Mutating a minibinder against a PRTase-CE domain-containing protein

Target, from Alphaproteobacteria: MQIFDQRNPSLPEAVFDRLLDTSRKHTWLRRRHERLEQLLASCASNDERLLICDILDRFTYVNGDYLADCLEKIGDRIVKTWGCTNDNTVIVAMDKSRYADSSSAIAWMIKPVLANLGDWETNTIYKNLTDAINAVEDGQKIVVVDEFVGSGKTLSGRLKWISDELKEKGKSVEIYVAIVAAMEVCKQKDFSCAADFYATIWMKQAINDYCSGKCLADAIDLMLGMEGLLHPAYGNLQMKKYSLGYKKTQSAYYLENGNPPNNNFPIFWWKLMKDGTRRRPLLPRV

Starting binder, 64 residues: MRDRRDDRDDRDDRDRRNDRIYEALKEEVKAIYRIIKKIAPDPARVLIELAQAFFKVVDFVLSQ

Predicted structure:
């Protein structure tokens, strides 16, 4: 089965020039140059290639040092701003999938940060929202942590659910949210159940927030054209659902060594071309 | 009396020097790129290696 894109094995000099400038700014691309050149070679036009370069210039890449800084800021917010202690707080991962997810990883990674800030214990840090709700006592605080918030729909619904469950149990509990990276579009959702919502990184939609009018319409048409070369469905994935990123979020984000969110443009992670040829995407995900 | 503006001015000068060196090195690699495109039977793979080698050279020169 062929993985290599067969359309344009080499690039115009102007695109190569942009590739170098983008890779100077975004050093993580240097380790992925083969995948990036194959992506650019697969484009039907240079306008598509230049749009990809523009999106990559806007890309939020969180490496290990950057993540460590984010987690320290989250720890400081939890302890120093919200007044959370081992005796008055339950910390919990936002998503409760029985499968591995990034929110549980964030809850796990925050432990050494909290250890530097106080006498925290493992029994206050949960991966399961139901267990956290049962453990938290009236008058205490619950801190929900997560890696990434896209449209905010899931978070908004979870906060409402947490609030309703606490009321049914007769508990008056302050709810806080701490996120590594959030899309600004999520601010359109209702988070009023939370006493505070903190994200260390705020990200714009990589097309809609950077141009308007005809510029915007043309950029969207270019992106939809690139999506049109991808297989419309494979496995449980349908391009209709993920066009412009899940919930049309237009995310350009990656946490190093993590699983990229499906809110990223599918040109970065879709594994199959319309003609059945396999792709080696820039940011593979499961 | 030491002025923090002197330290910032030194950093700005270094950044401008680095940008000039980068642009000069980039013009040289683009000349090589044009040659490879004309003569190589499978230029895409060679051009990937050229870009990677370019950044090794850039990083070395700018670390001096």

The site comprised a target loop from Asn8 to Pro12 and helical residues from Glu13 to Ala41. Hydrophobic Phe16 and Leu20 lay beside acidic Glu13, Asp17 and Asp21, with basic Arg24 and Arg30 further along. The binder met this surface with two helices.

All structures and changes in binding were computed, not measured. Every mutation was in the binder, and each mutant was compared with the template, the best design up to that point.

Y33H ranked far worse than the starting design. On the first helix, Tyr33 had hydrogen-bonded to the backbone of target Leu11 and packed against Leu11, Pro12, Glu13 and Phe16. Histidine kept the bond but lost the Leu11 packing. The smaller ring may have covered this patch less well, though that seemed little to account for so large a drop.

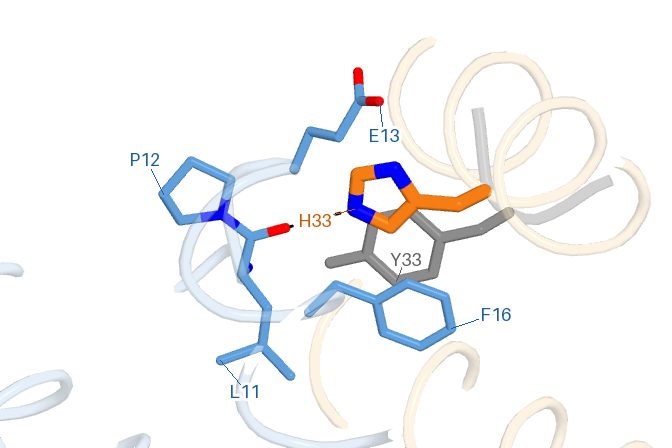
Y33H beside target Leu11, Pro12, Glu13 and Phe16, with the old side chain gray, the new one orange and target residues blue. Here and below, any dashes link polar atoms that lie close in one sampled model; a bond that most other predictions lack is treated as absent in the text.

Y33S was predicted to impair binding. Serine reached only target Phe16 and lost the backbone hydrogen bond, again suggesting that the tyrosine's reach mattered. The contacts did not explain why serine cost less than histidine.

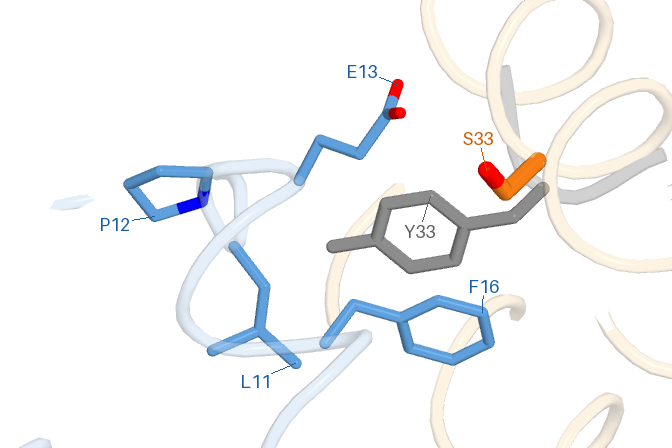
Y33S with target Leu11, Pro12, Glu13 and Phe16.

F55L left computed binding about level, and the template stayed. On the second helix, Phe55 had rested against target Leu20, Ser23, Arg24 and Arg30. Leucine retained all but Leu20, so an aromatic ring appeared dispensable here.

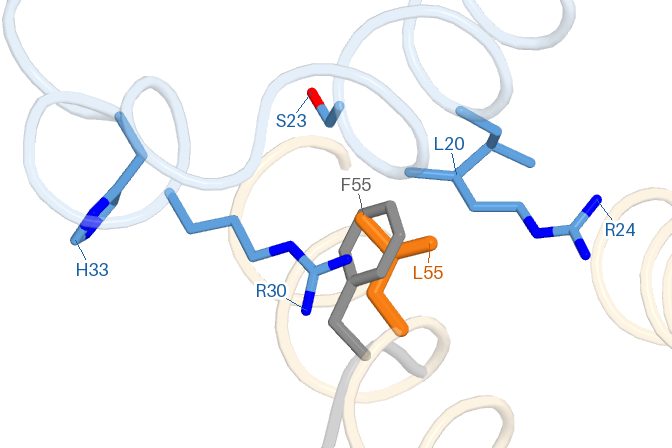
F55L with target Leu20, Ser23, Arg24 and Arg30.

Y22M/K30R/Y33R/I48A was far inferior by the score. The model could not place this mutant reliably, so its contacts were unknown. The mutations removed both interface tyrosines, altered the lysine paired with target Asp17 and shortened the isoleucine lying against target His33 and Glu37. None could be blamed individually.

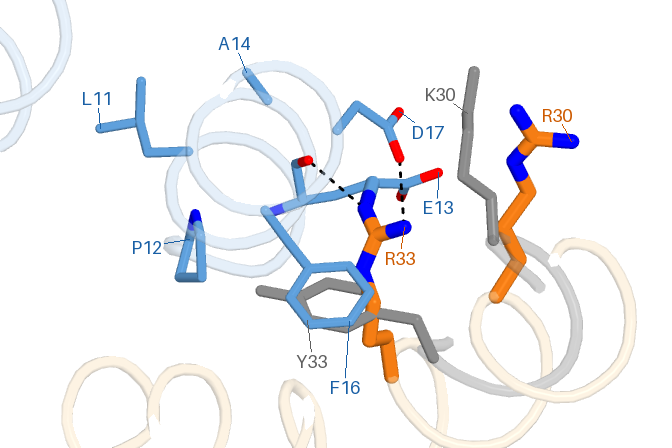
Y33R and K30R with target Leu11, Pro12, Glu13, Phe16 and Asp17.

D9P/Y33H/A44L/L47Q ranked better and became the template. Early in the second helix, Ala44 and Leu47 had only grazed the target. Leu44 now packed against target Pro9, Leu11, Leu40 and Ala41 and made a backbone-to-backbone hydrogen bond with Pro9. Gln47 hydrogen-bonded to target Ser10 and the Leu11 backbone while touching Leu11 and Phe16. Binder His33 kept its bond to Leu11, and binder position 9 had no lasting contact before or after. A firmer hold on the loop plausibly outweighed Y33H, which had been costly alone, but the contributions were not separated.

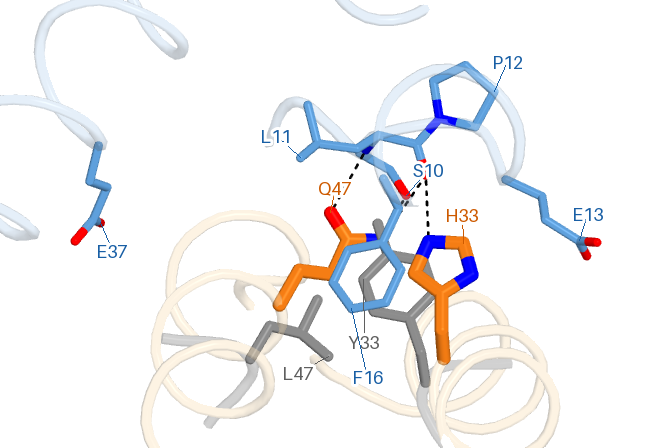
Y33H and L47Q with target Ser10, Leu11, Pro12, Glu13 and Phe16.

With D19W/Y22V/K37L/Q47W, computed binding fell sharply and the binder's placement was uncertain. Lys37 had been peripheral, but Asp19 had formed a salt bridge with target Arg24, Tyr22 had hydrogen-bonded to target Leu20 and Asp21, and Gln47 had held the loop. Losing these polar groups together may have been too much.

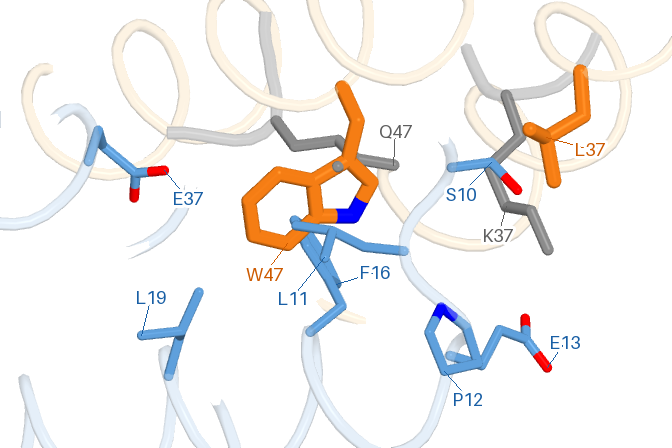
Q47W and K37L with target Ser10, Leu11, Pro12, Glu13 and Phe16.

D19W/V29L/P43V/D59Q was predicted to destabilize the complex greatly. Binder Asp19 and Asp59 gave up their salt bridges to target Arg24 and Arg30: the tryptophan merely leaned on Arg24, and the glutamine found no stable partner. Leu29 gained packing against target Phe16 and Leu20, whereas Val43 lost the proline's contact with target Asn8. Hydrogen bonds from binder His33 to target Leu11 and from Gln47 to target Ser10 also disappeared. The added packing apparently could not offset these losses.

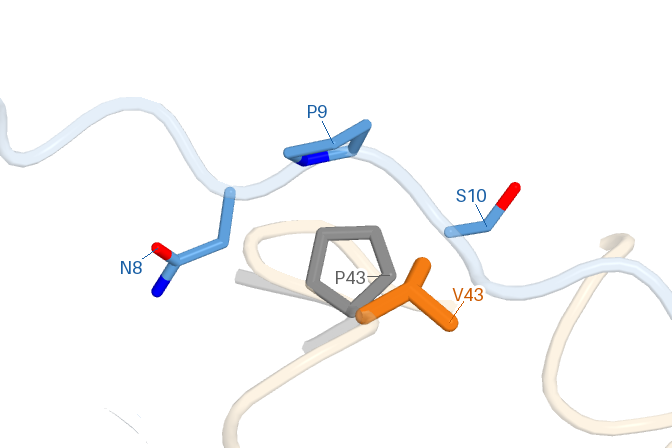
P43V with target Asn8, Pro9 and Ser10.

Y22H/A51Q/F54V/F55L ranked much worse, with no dependable pose. Tyr22, Phe54 and Phe55 had all contacted target Leu20, and Ala51 had sat just within reach of it. Since F55L alone had been neutral earlier, suspicion fell on the other mutations or on their combined disturbance around Leu20.

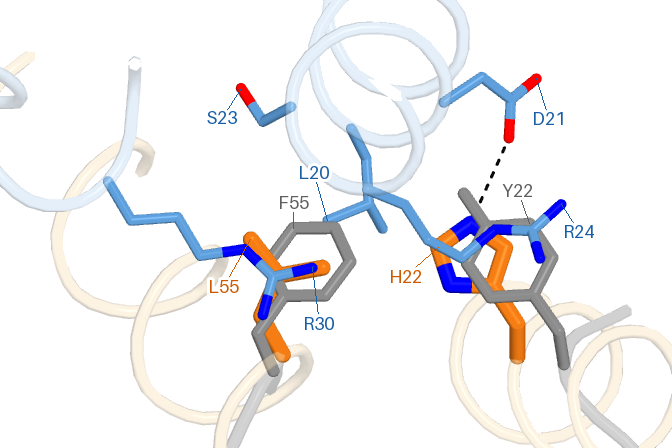
F55L and Y22H with target Leu20, Asp21, Ser23, Arg24 and Arg30.

Q52H made little difference to the score and was not kept. Like the glutamine, this second-helix histidine hydrogen-bonded to the backbone of target Arg30. It added a bond to target His33 but stopped packing against Arg30, and Gln47 lost its bond to target Ser10. Gains and losses seemed to balance.

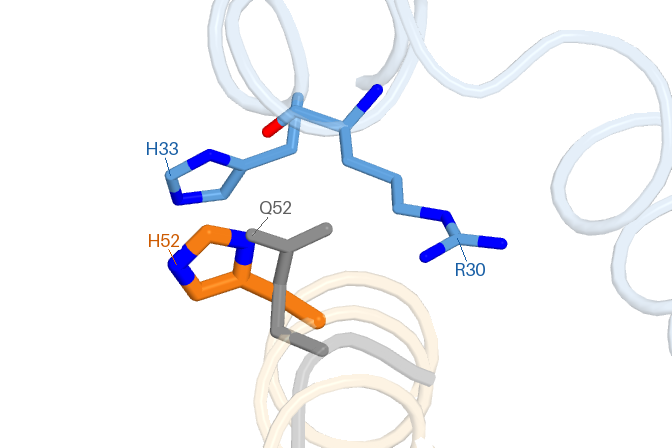
Q52H with target Arg30 and His33.

H33F/K37P/R45H/F55Q ranked about even with the template, which was retained. Phe33 traded the hydrogen bond to target Leu11 for packing against Leu11 and Pro12, while Pro37 stayed peripheral. His45 added a hydrogen bond to target Glu37, which the arginine had only touched. Gln55 lost packing against target Leu20 and Ser23 but bonded to the Leu20 backbone. Individual effects could have cancelled.

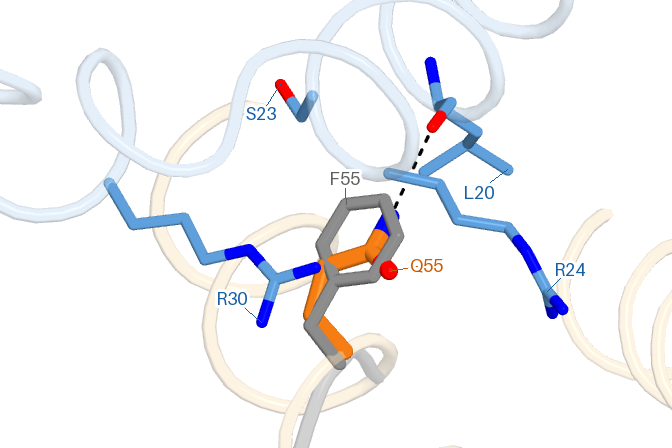
F55Q with target Leu20, Ser23, Arg24 and Arg30.

K26E was predicted to impair binding severely. From the first helix, Lys26 had formed salt bridges with target Asp17 and Asp21 and packed against Asp17 and Leu20. Glutamate lost all of this and put a negative charge near Asp21. Neighboring Tyr22 also lost its hydrogen bonds to target Leu20 and Asp21.

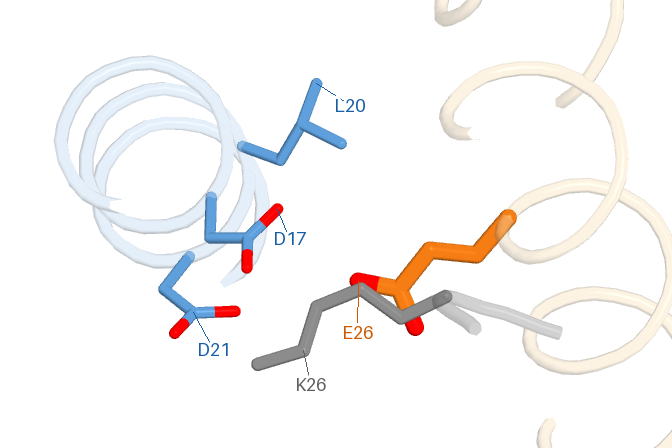
K26E with target Asp17, Leu20 and Asp21.

K26L was also far inferior by the score. Leucine only brushed target Leu20, and the salt bridges and Tyr22 hydrogen bonds vanished again. Because an uncharged residue also fared badly, repulsion alone could not explain K26E. The lysine's positive charge and reach probably anchored this region.

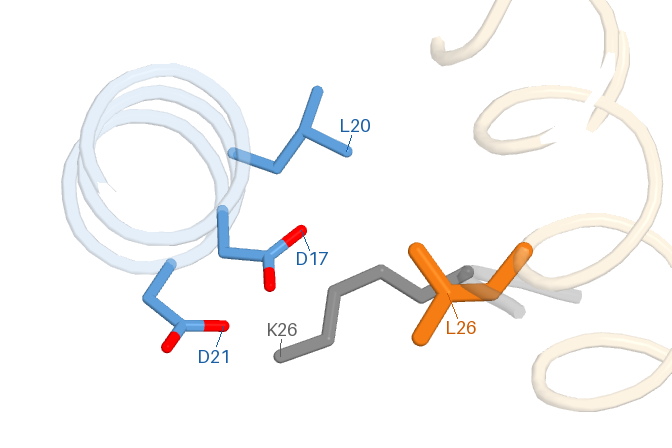
K26L with target Asp17, Leu20 and Asp21.

I48M was predicted to stabilize the complex and was carried forward. On the second helix, Ile48 had packed against target His33 and Glu37. Methionine kept both and also reached target Leu19 and Leu36, suggesting that a longer, unbranched side chain fitted this hydrophobic recess better. Nearby, binder Glu49 gained a hydrogen bond to target His33, and Leu44 gained contact with target Glu37.

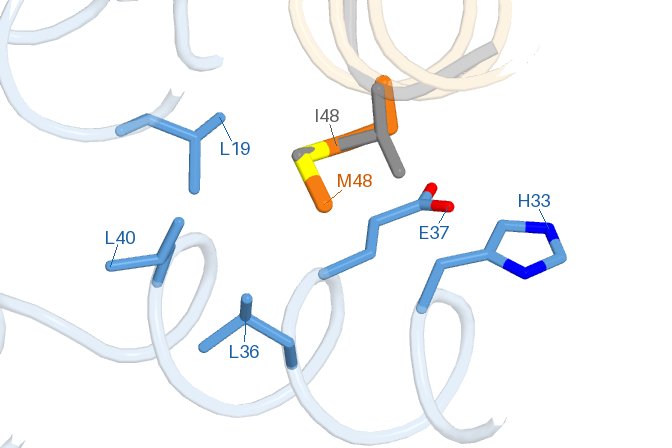
I48M with target Leu19, His33, Leu36, Glu37 and Leu40.

F55D lowered computed binding. Aspartate made a salt bridge with target Arg30 and a hydrogen bond to Ser23, but gave up the packing against Leu20, Ser23 and Arg24. Binder Glu49 and Gln52 lost their hydrogen bonds to the target as well. Given that leucine had been tolerated, the short, charged side chain probably covered too little surface to repay the cost of shedding its water.

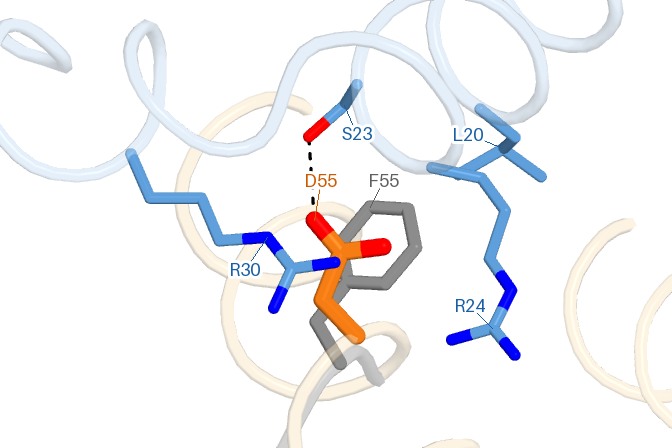
F55D with target Leu20, Ser23, Arg24 and Arg30.

P43L ranked worse. Pro43, at the start of the second helix, had packed against target Ser10, whereas leucine made no lasting contact. The backbone bond from Leu44 to target Pro9 was lost, as was packing of Gln47 against target Phe16 and of Met48 against target His33. The rigid proline may have positioned the residues that followed it.

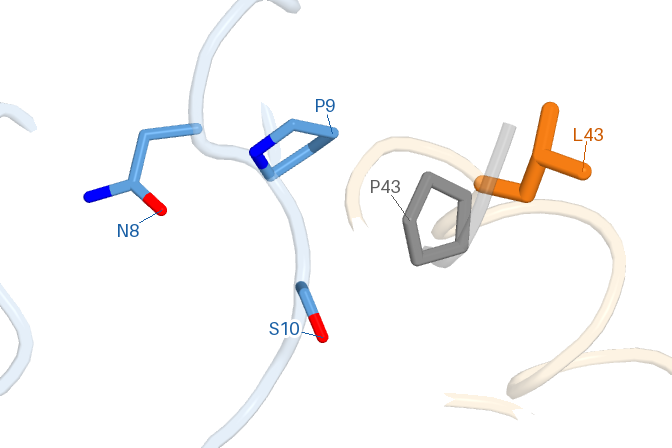
P43L with target Asn8, Pro9 and Ser10.

K30D was predicted to weaken binding. In this template, Lys30 on the first helix formed salt bridges with target Glu13 and Asp17. Aspartate placed a like charge near both, and binder Lys26 lost its bridge to Asp17. The acidic patch again appeared to favor a positive partner.

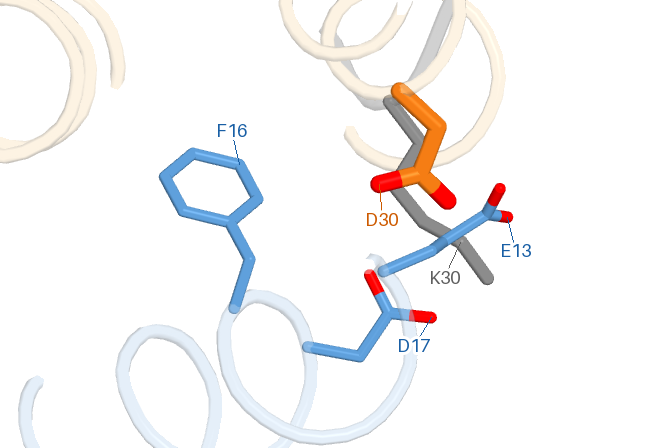
K30D with target Glu13, Phe16 and Asp17.

Y22F/K37P/L44F/Q52L produced no clear change in rank and was not adopted. Phe22 still lay against target Arg24 but lacked the tyrosine's hydrogen bonds, and Pro37 hardly met the target. Phe44 lost target Pro9 and Glu37 while gaining Leu40 and Arg49. Leu52 exchanged its hydrogen bonds for packing against target Arg30, keeping contact with target His33. New packing may have compensated for the lost bonds.

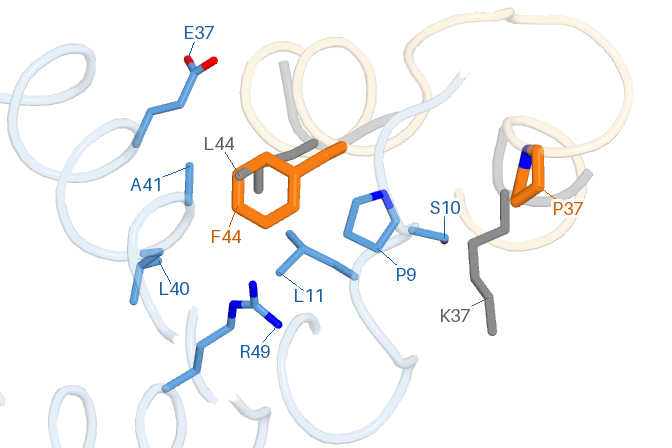
L44F and K37P with target Pro9, Ser10, Leu11, Leu40, Ala41 and Arg49.

The best design overall carried D9P/Y33H/A44L/L47Q/I48M. It ranked better than the start, and its interface was predicted with confidence.

Final binder: MRDRRDDRPDRDDRDRRNDRIYEALKEEVKAIHRIIKKIAPDPLRVQMELAQAFFKVVDFVLSQ

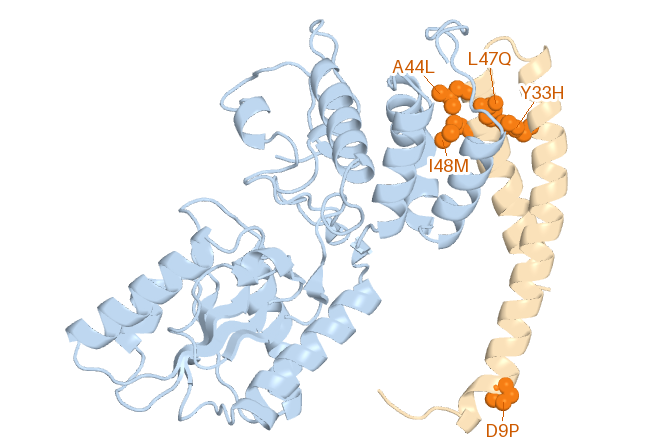
The final complex, with the target pale blue, the binder pale orange and side chains that differ from the start as orange spheres.

On the first helix, the predictions favored positive charge facing target Glu13, Asp17 and Asp21, above all Lys26 and also Lys30. Acids at either position, or leucine at 26, were unfavorable. Position 33 preferred tyrosine to histidine or serine in the starting design, and histidine advanced only in the mutant that also introduced Leu44 and Gln47.

On the second helix, they favored Pro43 beside the target loop and a long hydrophobic side chain, methionine, at 48 to reach target Leu19 and Leu36. Leu44 for packing and Gln47 for hydrogen bonds to the loop were supported only as part of a group. Position 55 accepted phenylalanine or leucine but fared worse with aspartate, and position 52 accepted glutamine or histidine. Combined mutations cautioned, less conclusively, against removing the binder's Asp19 and Asp59 salt bridges to target Arg24 and Arg30, or changing several residues around target Leu20 at once.